Shaping a nanobody against a Mycolicibacterium DUF4242 protein

The starting design is a 118-residue nanobody, and its target is a DUF4242 domain-containing protein from Mycolicibacterium. Nothing here comes from an assay: every structure and every effect on binding is a model's prediction.

Target: MGDGRSATNFLAEWYLADLAEATVDDITTRIRTATEVTTAEGAPIRLVATLAVPSDEVLYGVFDAASSDAVVAACLRAGFPQQRLSCDVLTRFASGAA

Starting nanobody: QVQLVETGGGLVQAGGSLRLSCATSGFISSSDTMGWYRQAPGKERELVASILGRGIKMYADSVKGRFTISRDNAKNTISLEMNSLKPDDTAVYYCNIIRLYDLGPENWGQGTQVTVSS

A model of the two together, with the target as the first chain:
Amino acid sequence: MGDGRSATNFLAEWYLADLAEATVDDITTRIRTATEVTTAEGAPIRLVATLAVPSDEVLYGVFDAASSDAVVAACLRAGFPQQRLSCDVLTRFASGAA
Amino acid sequence: QVQLVETGGGLVQAGGSLRLSCATSGFISSSDTMGWYRQAPGKERELVASILGRGIKMYADSVKGRFTISRDNAKNTISLEMNSLKPDDTAVYYCNIIRLYDLGPENWGQGTQVTVSS
């Protein structure tokens, strides 16, 4: 019964040099706060996770959102508009990852 | 209330460089996220670069590798170094705080014109 919404997630990408742990934390906090404001404005969105791969200079954001427009709006509000957005994302969390 | 004064624009040949400066008055915290925007005639204002308080920088694809945003908190200034300029970069450039909440009236400066001739 639980949350079976793995097929409706969105994946945003940012291409950023120097992705240190503190950098990822700062960006994550700002994007999460932006999603809370966007939700309060009537476009439900939640930041599920960020994934940083510093060697590839990429930061990923996984969103559970009502629409891709909500993701775009939240990222722009944060001042970090996504450089790529994938809208047909299948997400699975391995057992014990939650 | 913060006042914003943009300077450093001008006419430059394609491939040239300019350095824009944004002087701020009023209180701007070192944790505030600041951005440079541009607006070409007949187009909407677009964000081209942003800097988070700890110095994390983000660029629009159209300017990445050519523009560099920087912040001097001691002088309350934000700068945009623009290299390898193209005619498509022609616009009025503005700086501002990138606010998470839509509070109060808009607070934009007059901007500074950048014109890139071919």

Residues are numbered sequentially along each chain, not by an antibody scheme. The binder's CDR2 gathers around the target's Phe80 loop, with Leu52, Ile56 and Met58 against that ring. Binder Ser50 hydrogen-bonds to the backbone of target Gly79, and binder Arg54 forms a salt bridge with target Asp26. CDR3 lies against the target's helices, touching Arg30, Thr33, Ala34, Val37 and Arg77. Each round changes the best binder so far, called the template.

Round 1. Problem: With phenylalanine in place of Met58 in CDR2, does the binder bind more or less avidly? Solution: More avidly, the model predicts. Methionine touches the target's Trp14, Leu16, Phe80 and Gln83. Phenylalanine gives up the first two and adds Pro81, while binder Leu52 reaches target Ile27. A rigid ring probably suits the Phe80 and Pro81 surface better than a flexible chain. Phe58 joins the template.

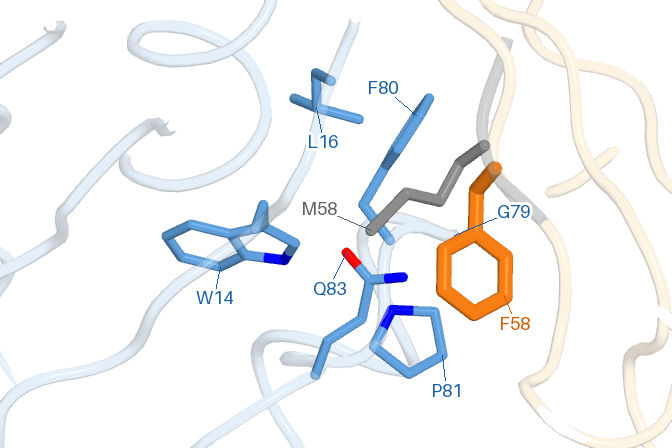
Phenylalanine (new, orange) in place of Met58 (old, gray), with target residues including Phe80, Pro81 and Gln83 in blue. Each close-up shows one of several predicted models, with close polar atoms joined by dashes; the description keeps to bonds found in a majority of the models.

Round 2. Problem: Is binding preserved with aspartate in place of Tyr101 in CDR3? Solution: No, predicted binding is reduced. Tyrosine rests on the target's helical Thr33 and Val37, whereas aspartate only grazes target Arg77. A short, charged side chain seems a poor cover for this largely nonpolar patch. Tyr101 stays.

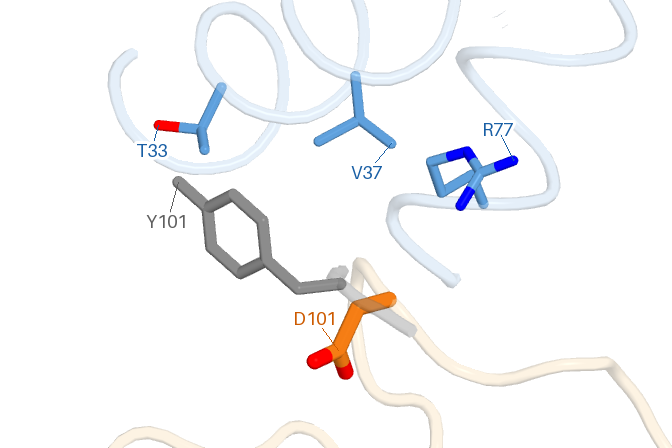
Aspartate in place of Tyr101, with target Thr33, Val37 and Arg77.

Round 3. Problem: Keep, cut or indifferent: leucine in place of Tyr101 and tyrosine in place of Gly104, both in CDR3? Solution: Cut; predicted binding worsens sharply. The model finds no reliable placement for the binder. The pair removes the ring from target Thr33 and Val37 and adds bulk at a glycine with no lasting target contact. Either could be responsible.

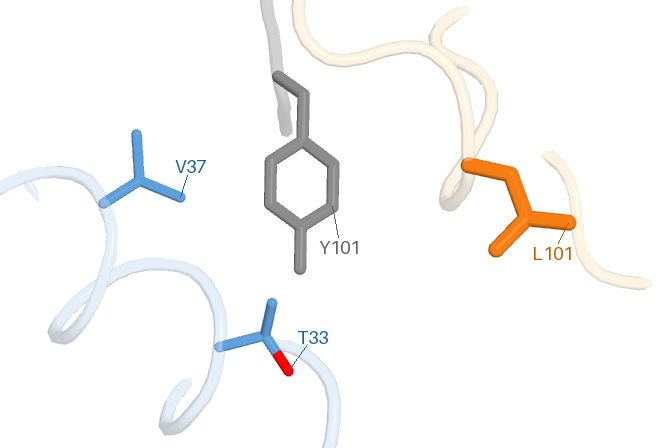
Leucine in place of Tyr101, overlaid on the template's pose, with target Thr33 and Val37.

Round 4. Problem: Is valine in place of Leu52 in CDR2 likely to harm binding? Solution: Yes, it is predicted to be harmful. Leucine spans the target's Asp26, Ile27 and Phe80; valine keeps Phe80 but trades the others for Arg30 and Gly79. Binder Ser31 gains a backbone hydrogen bond to target Arg30, but binder Thr33 and Ile56 lose packing on target Arg30 and Leu16, respectively. Valine may be too short to bridge helix and loop, and Leu52 stays.

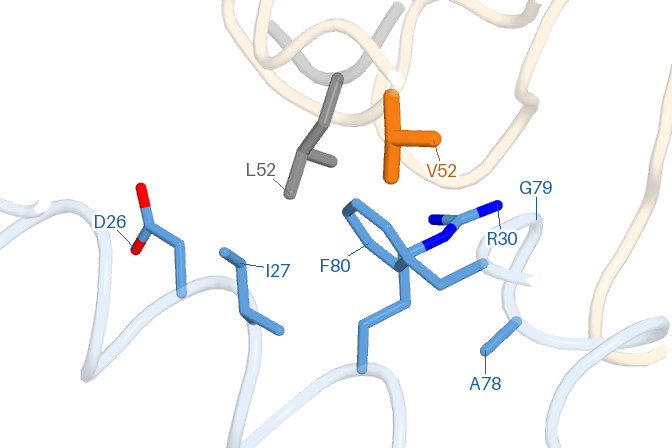
Valine in place of Leu52, with target Asp26, Ile27, Arg30 and Phe80.

Round 5. Problem: Does glutamine in place of Ser31 in CDR1 leave binding unchanged? Solution: No, predicted binding goes down. Neither residue holds a steady target contact, so the effect looks indirect. Binder Arg54 gains packing on target Asp26, but binder Leu52 slips off target Asp26 and Ile27, and binder Ile56 off target Leu16. The template stands.

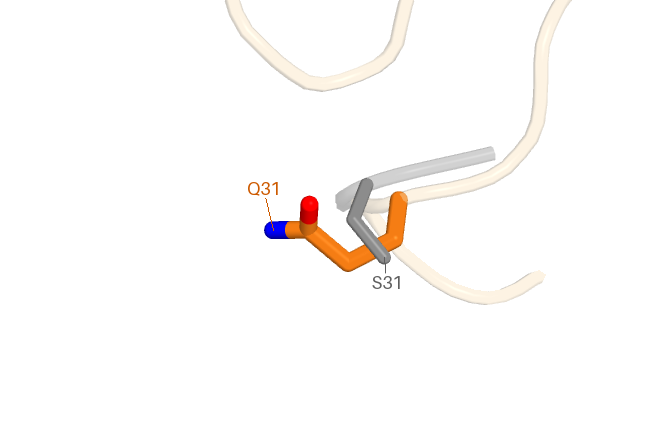
Glutamine in place of Ser31, with no target residue close enough to draw.

Round 6. Problem: With glutamine in place of Ser31 and glycine in place of Arg54 in CDR2, is binding more or less avid? Solution: More avid, by prediction. Gln31 still has no regular partner. Arg54 no longer holds its starting salt bridge in the template, and glycine just brushes target Thr23 and Asp26. Since Gln31 alone fares worse, the gain appears to depend on replacing Arg54, though the contacts do not show why. Both changes carry forward.

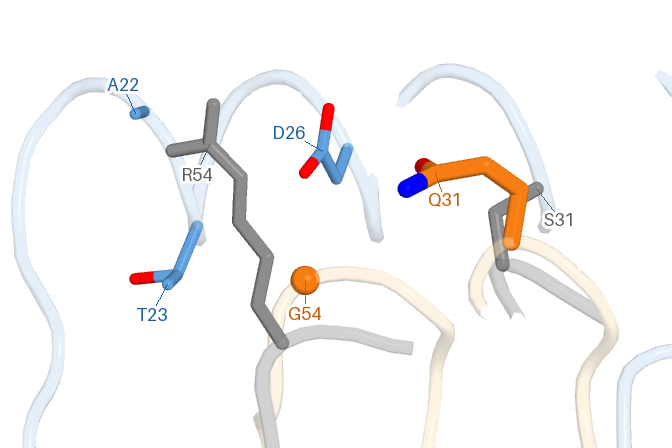
Glycine in place of Arg54 and glutamine in place of Ser31, with target Ala22, Thr23 and Asp26.

Round 7. Problem: Is binding preserved with valine in place of Phe58 and threonine in place of Arg99 in CDR3? Solution: No, predicted binding is greatly reduced, and the pose becomes uncertain. Phe58 covers target Phe80, Pro81 and Gln83, while binder Arg99 only skims target Arg30 and Arg77. Losing the ring is a plausible cause, but this pair cannot establish it. Neither change is kept.

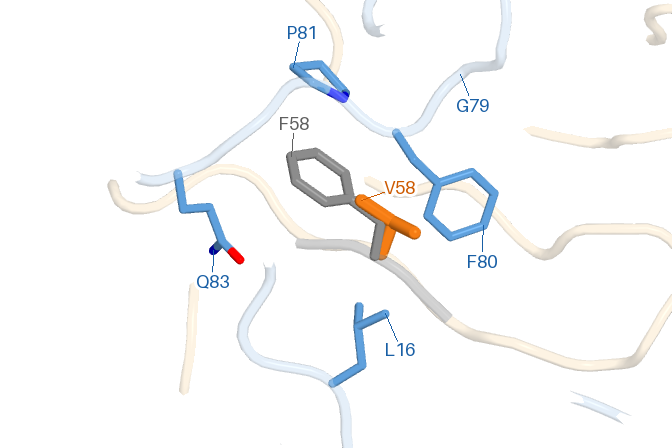
Valine in place of Phe58, overlaid on the template's pose, with target Phe80, Pro81 and Gln83.

Round 8. Problem: What is the call on leucine in place of Ile56 in CDR2: keep, cut or indifferent? Solution: Keep; modelled binding improves. Both residues contact the target's Leu16, Thr23, Ile27 and Phe80, so the partners do not explain the gain. Leucine's different branching may fit this mostly hydrophobic pocket more comfortably. Leu56 enters the template.

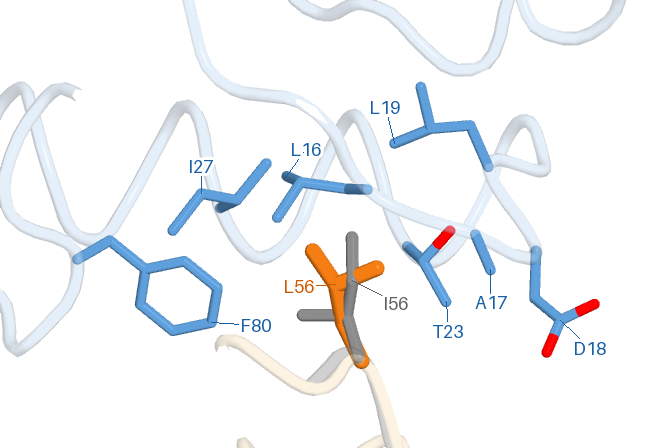
Leucine in place of Ile56, with target Leu16, Thr23, Ile27 and Phe80.

Round 9. Problem: Is threonine in place of Leu56 likely to be harmful? Solution: Yes, the model expects weaker binding. Threonine retains target Thr23, Ile27 and Phe80 but loses Leu16. Binder Leu52 also leaves target Phe80, and binder Tyr59 loses its backbone hydrogen bond to target Gln83. A hydroxyl probably sits poorly in these oily surroundings. Leu56 stays.

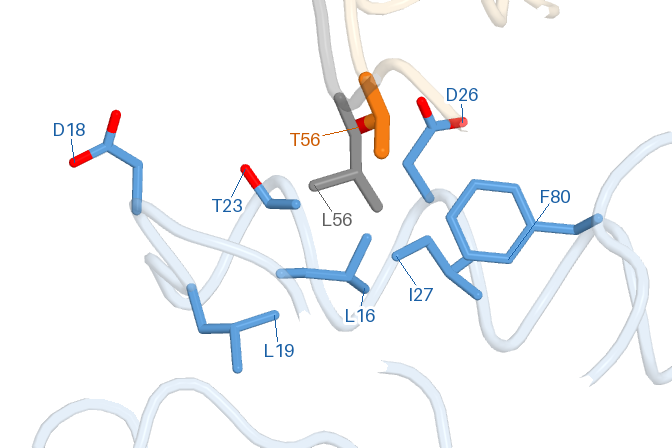
Threonine in place of Leu56, with target Leu16, Thr23, Ile27 and Phe80.

Round 10. Problem: Is binding unchanged with leucine in place of Thr33 in CDR1 and lysine in place of Gly54? Solution: No, predicted binding falls steeply, with no dependable pose. Binder Thr33 lies against target Arg30 and hydrogen-bonds to it, which leucine's side chain cannot do. Lysine puts a positive charge where glycine lightly meets target Thr23 and Asp26. The effects cannot be separated, and both changes are dropped.

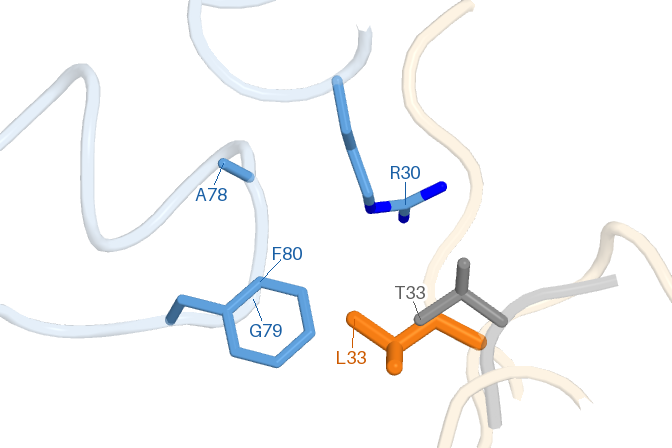
Leucine in place of Thr33, with target Arg30, Ala78, Gly79 and Phe80.

Round 11. Problem: With alanine in place of Ser50 and serine in place of Gly54, both in CDR2, is binding more or less avid? Solution: Far less avid, the prediction says. No convincing complex emerges. Alanine lacks the hydroxyl that bonds to the backbone of target Gly79, while serine adds one at the interface's edge, near target Thr23 and Asp26. The lost bond is a reasonable suspect, though untested alone. The template stands.

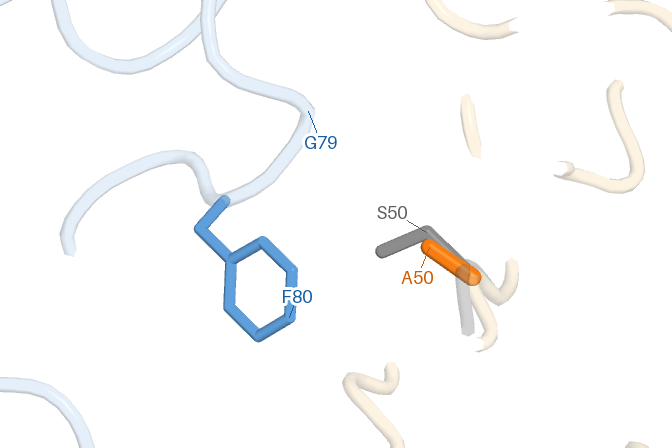
Alanine in place of Ser50, overlaid on the template's pose, with target Gly79 and Phe80.

Round 12. Problem: Is binding preserved with proline in place of Leu56? Solution: Preserved and improved, in the model. Proline keeps target Thr23 and Ile27 and exchanges Leu16 and Phe80 for the loop residues Asp18 and Leu19. Binder Lys57 gains a backbone-to-backbone hydrogen bond with target Ala17 and a salt bridge with target Asp18. In return, binder Leu52 leaves target Asp26, and binder Lys64 loses its bond to the backbone of target Tyr15. Proline's constrained ring may set CDR2 in a shape that presents Lys57 well. Pro56 carries forward.

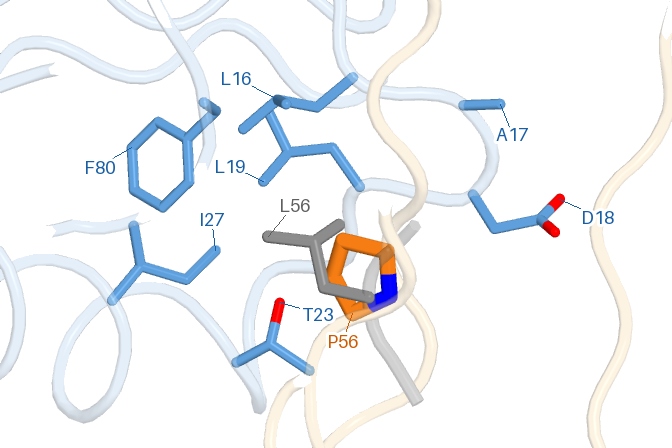
Proline in place of Leu56, with target Ala17, Asp18, Leu19, Thr23 and Ile27.

Round 13. Problem: Keep, cut or indifferent: tryptophan in place of Tyr59 in CDR2? Solution: Cut; computed binding is much worse. The backbone hydrogen bond to target Gln83 survives, and the only lost contact is between binder Pro56 and target Leu19. That hardly accounts for so large a drop.

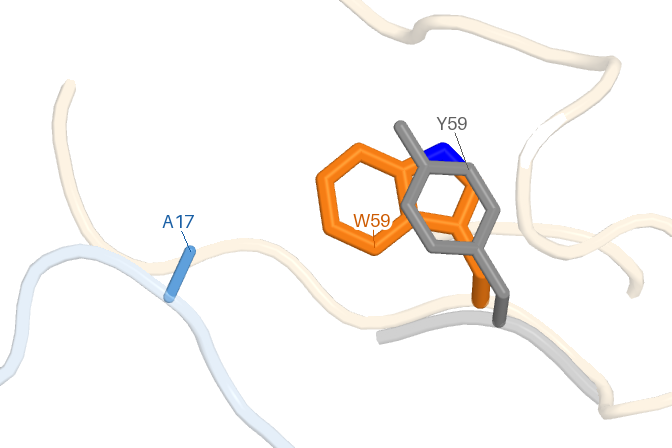
Tryptophan in place of Tyr59, with target Ala17.

Round 14. Problem: Is glutamate in place of Gly54 likely to harm binding? Solution: No, it is predicted to be about neutral. Glycine merely grazes target Thr23, and glutamate finds no steady partner. Binder Thr33 and Leu52 pick up target Phe80 and Asp26, respectively, while binder Pro56 loses target Leu19 and Ile27, and binder Asp61 its hydrogen bond to target Gln83. These shifts seem to cancel, and Gly54 stays.

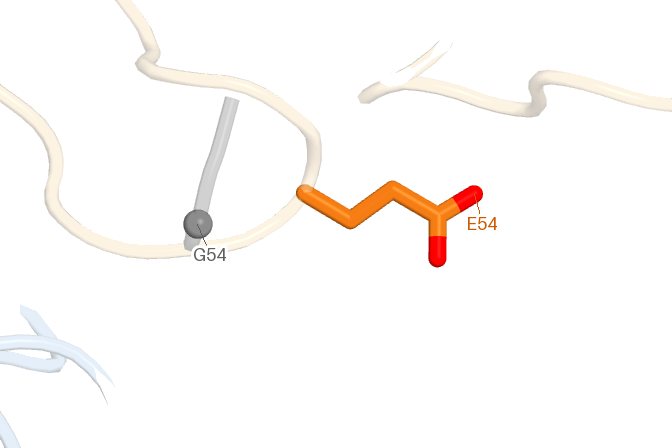
Glutamate in place of Gly54, with the template overlaid on the new pose and no target residue close enough to draw.

Round 15. Problem: Does glutamine in place of Gly54 leave binding unchanged? Solution: Yes, predicted binding is essentially the same. Glutamine also makes no lasting contact. Binder Thr33, Leu52 and Pro56 gain target Phe80, Asp26 and Leu16, respectively, while binder Tyr101 loses target Thr33. Position 54 evidently has room for a long side chain but gains nothing from these two. Gly54 remains.

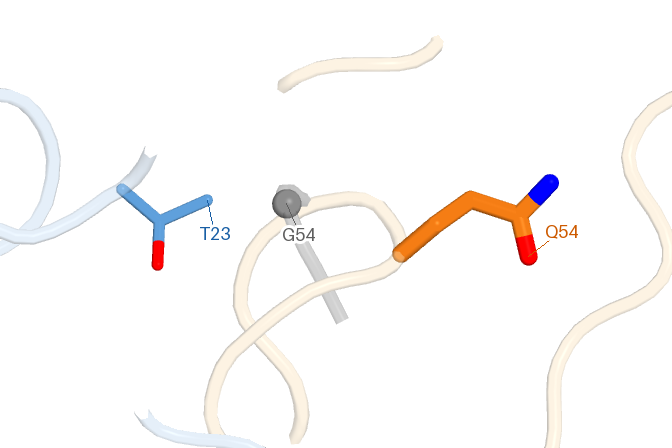
Glutamine in place of Gly54, with target Thr23.

Round 16. Problem: With isoleucine in place of Pro56 and aspartate in place of Leu100 in CDR3, is binding more or less avid? Solution: Much less avid, as modelled, and the binder cannot be placed with confidence. Proline's fit against target Asp18, Leu19, Thr23 and Ile27 is at stake. So is leucine's against target Arg30, Thr33, Ala34 and Arg77, along with a backbone bond to Arg77. Earlier designs dock with Ile56, which casts suspicion on aspartate without isolating it. Both changes are dropped.

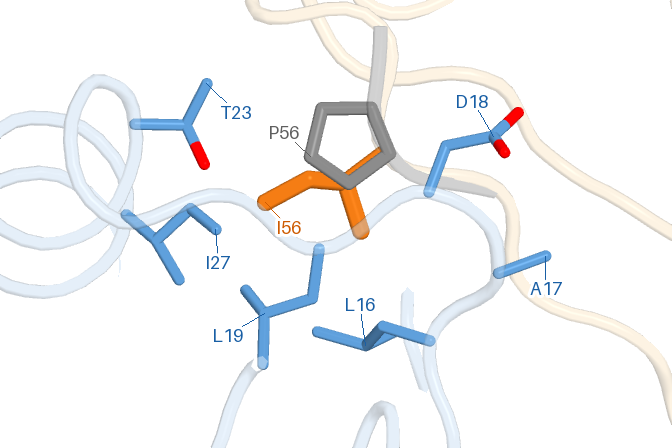
Isoleucine in place of Pro56, overlaid on the template's pose, with target Asp18, Leu19, Thr23 and Ile27.

Round 17. Problem: Is binding preserved with methionine in place of Phe58? Solution: No, predicted binding is greatly reduced. Methionine touches the same target Phe80, Pro81 and Gln83 and even adds Leu16, so lost partners are not the explanation. Together with round 1, this suggests that the ring's flat, rigid shape is what matters. Phe58 stays.

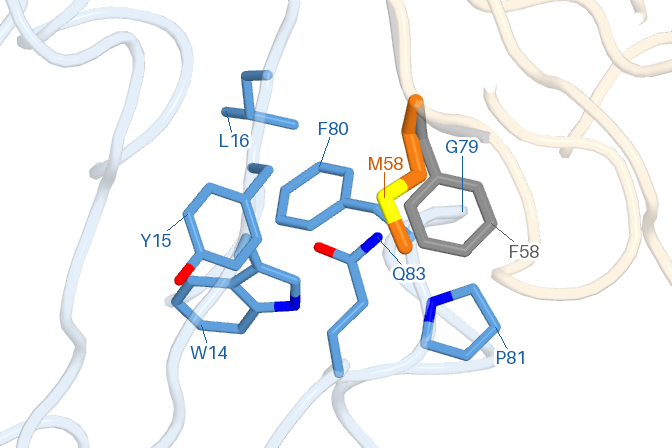
Methionine in place of Phe58, with target Leu16, Phe80, Pro81 and Gln83.

Round 18. Problem: What is the call on valine in place of Gly55 in CDR2: keep, cut or indifferent? Solution: Cut; predicted binding worsens severely, leaving no trustworthy pose. Glycine makes only glancing contact with target Ala17 and Asp18. Valine may crowd those residues or resist a backbone bend that glycine allows.

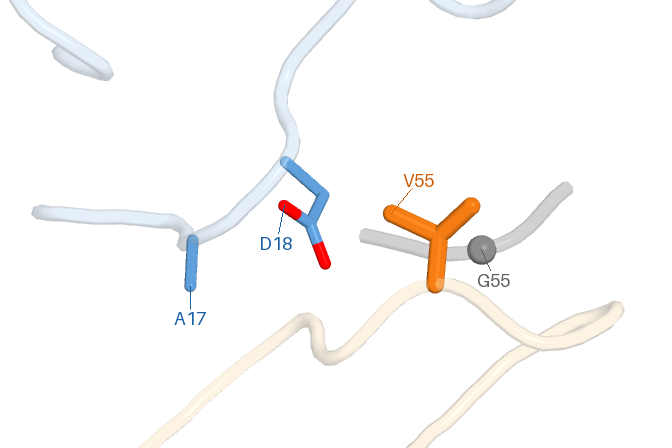
Valine in place of Gly55, overlaid on the template's pose, with target Ala17 and Asp18.

Round 19. Problem: Is phenylalanine in place of Tyr101 likely to be harmful? Solution: No, the model finds it roughly neutral. Both rings rest on target Thr33 and Val37, so the hydroxyl appears dispensable. Tyr101 stays.

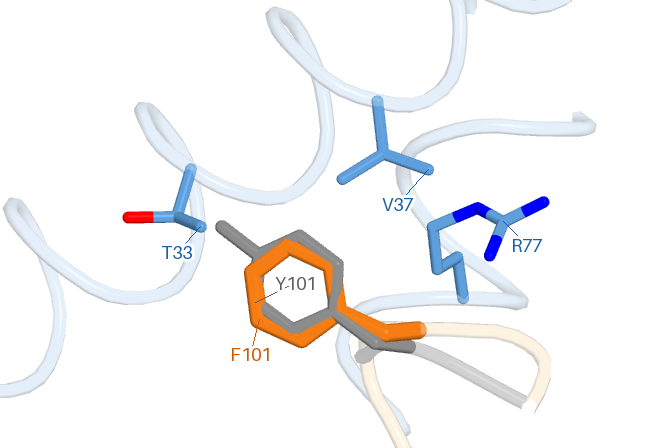
Phenylalanine in place of Tyr101, with target Thr33, Val37 and Arg77.

The best design is the template from round 12, carrying Gln31, Gly54, Pro56 and Phe58. It is predicted to bind far better than the start, with a confidently modelled interface.

Final nanobody: QVQLVETGGGLVQAGGSLRLSCATSGFISSQDTMGWYRQAPGKERELVASILGGGPKFYADSVKGRFTISRDNAKNTISLEMNSLKPDDTAVYYCNIIRLYDLGPENWGQGTQVTVSS

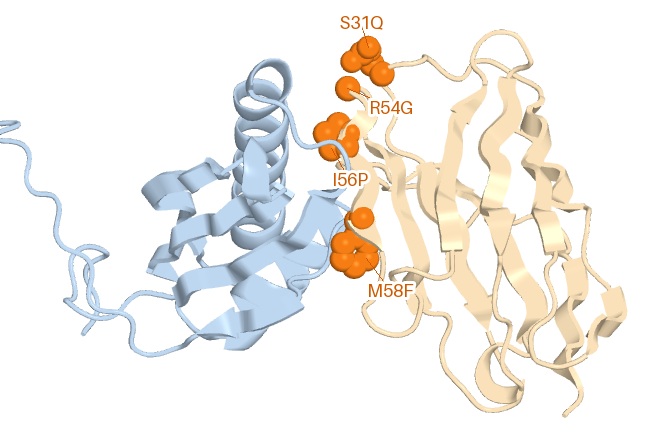
The whole final complex, with the target pale blue, the binder pale orange and side chains that differ from the start as orange spheres.

Against this target, the predictions favor a CDR2 with shaped, nonpolar side chains. They prefer phenylalanine at binder position 58, over the target's Phe80 and Pro81, and leucine at 52, reaching target Ile27 and Phe80. At 56 they prefer proline, with neighboring Lys57 bonding to target Ala17 and Asp18. In CDR3, either tyrosine or phenylalanine at 101 covers target Thr33 and Val37.

Binder Thr33, Ser50 and Leu100 engage target Arg30, Gly79 and Arg77, respectively, and look worth keeping, although each is changed only as part of a pair. Position 54 accepts glycine, glutamate or glutamine, and the original arginine appears unnecessary. The predictions weigh against valine at 52 or 55, threonine at 56, methionine at 58, tryptophan at 59 and aspartate at 101.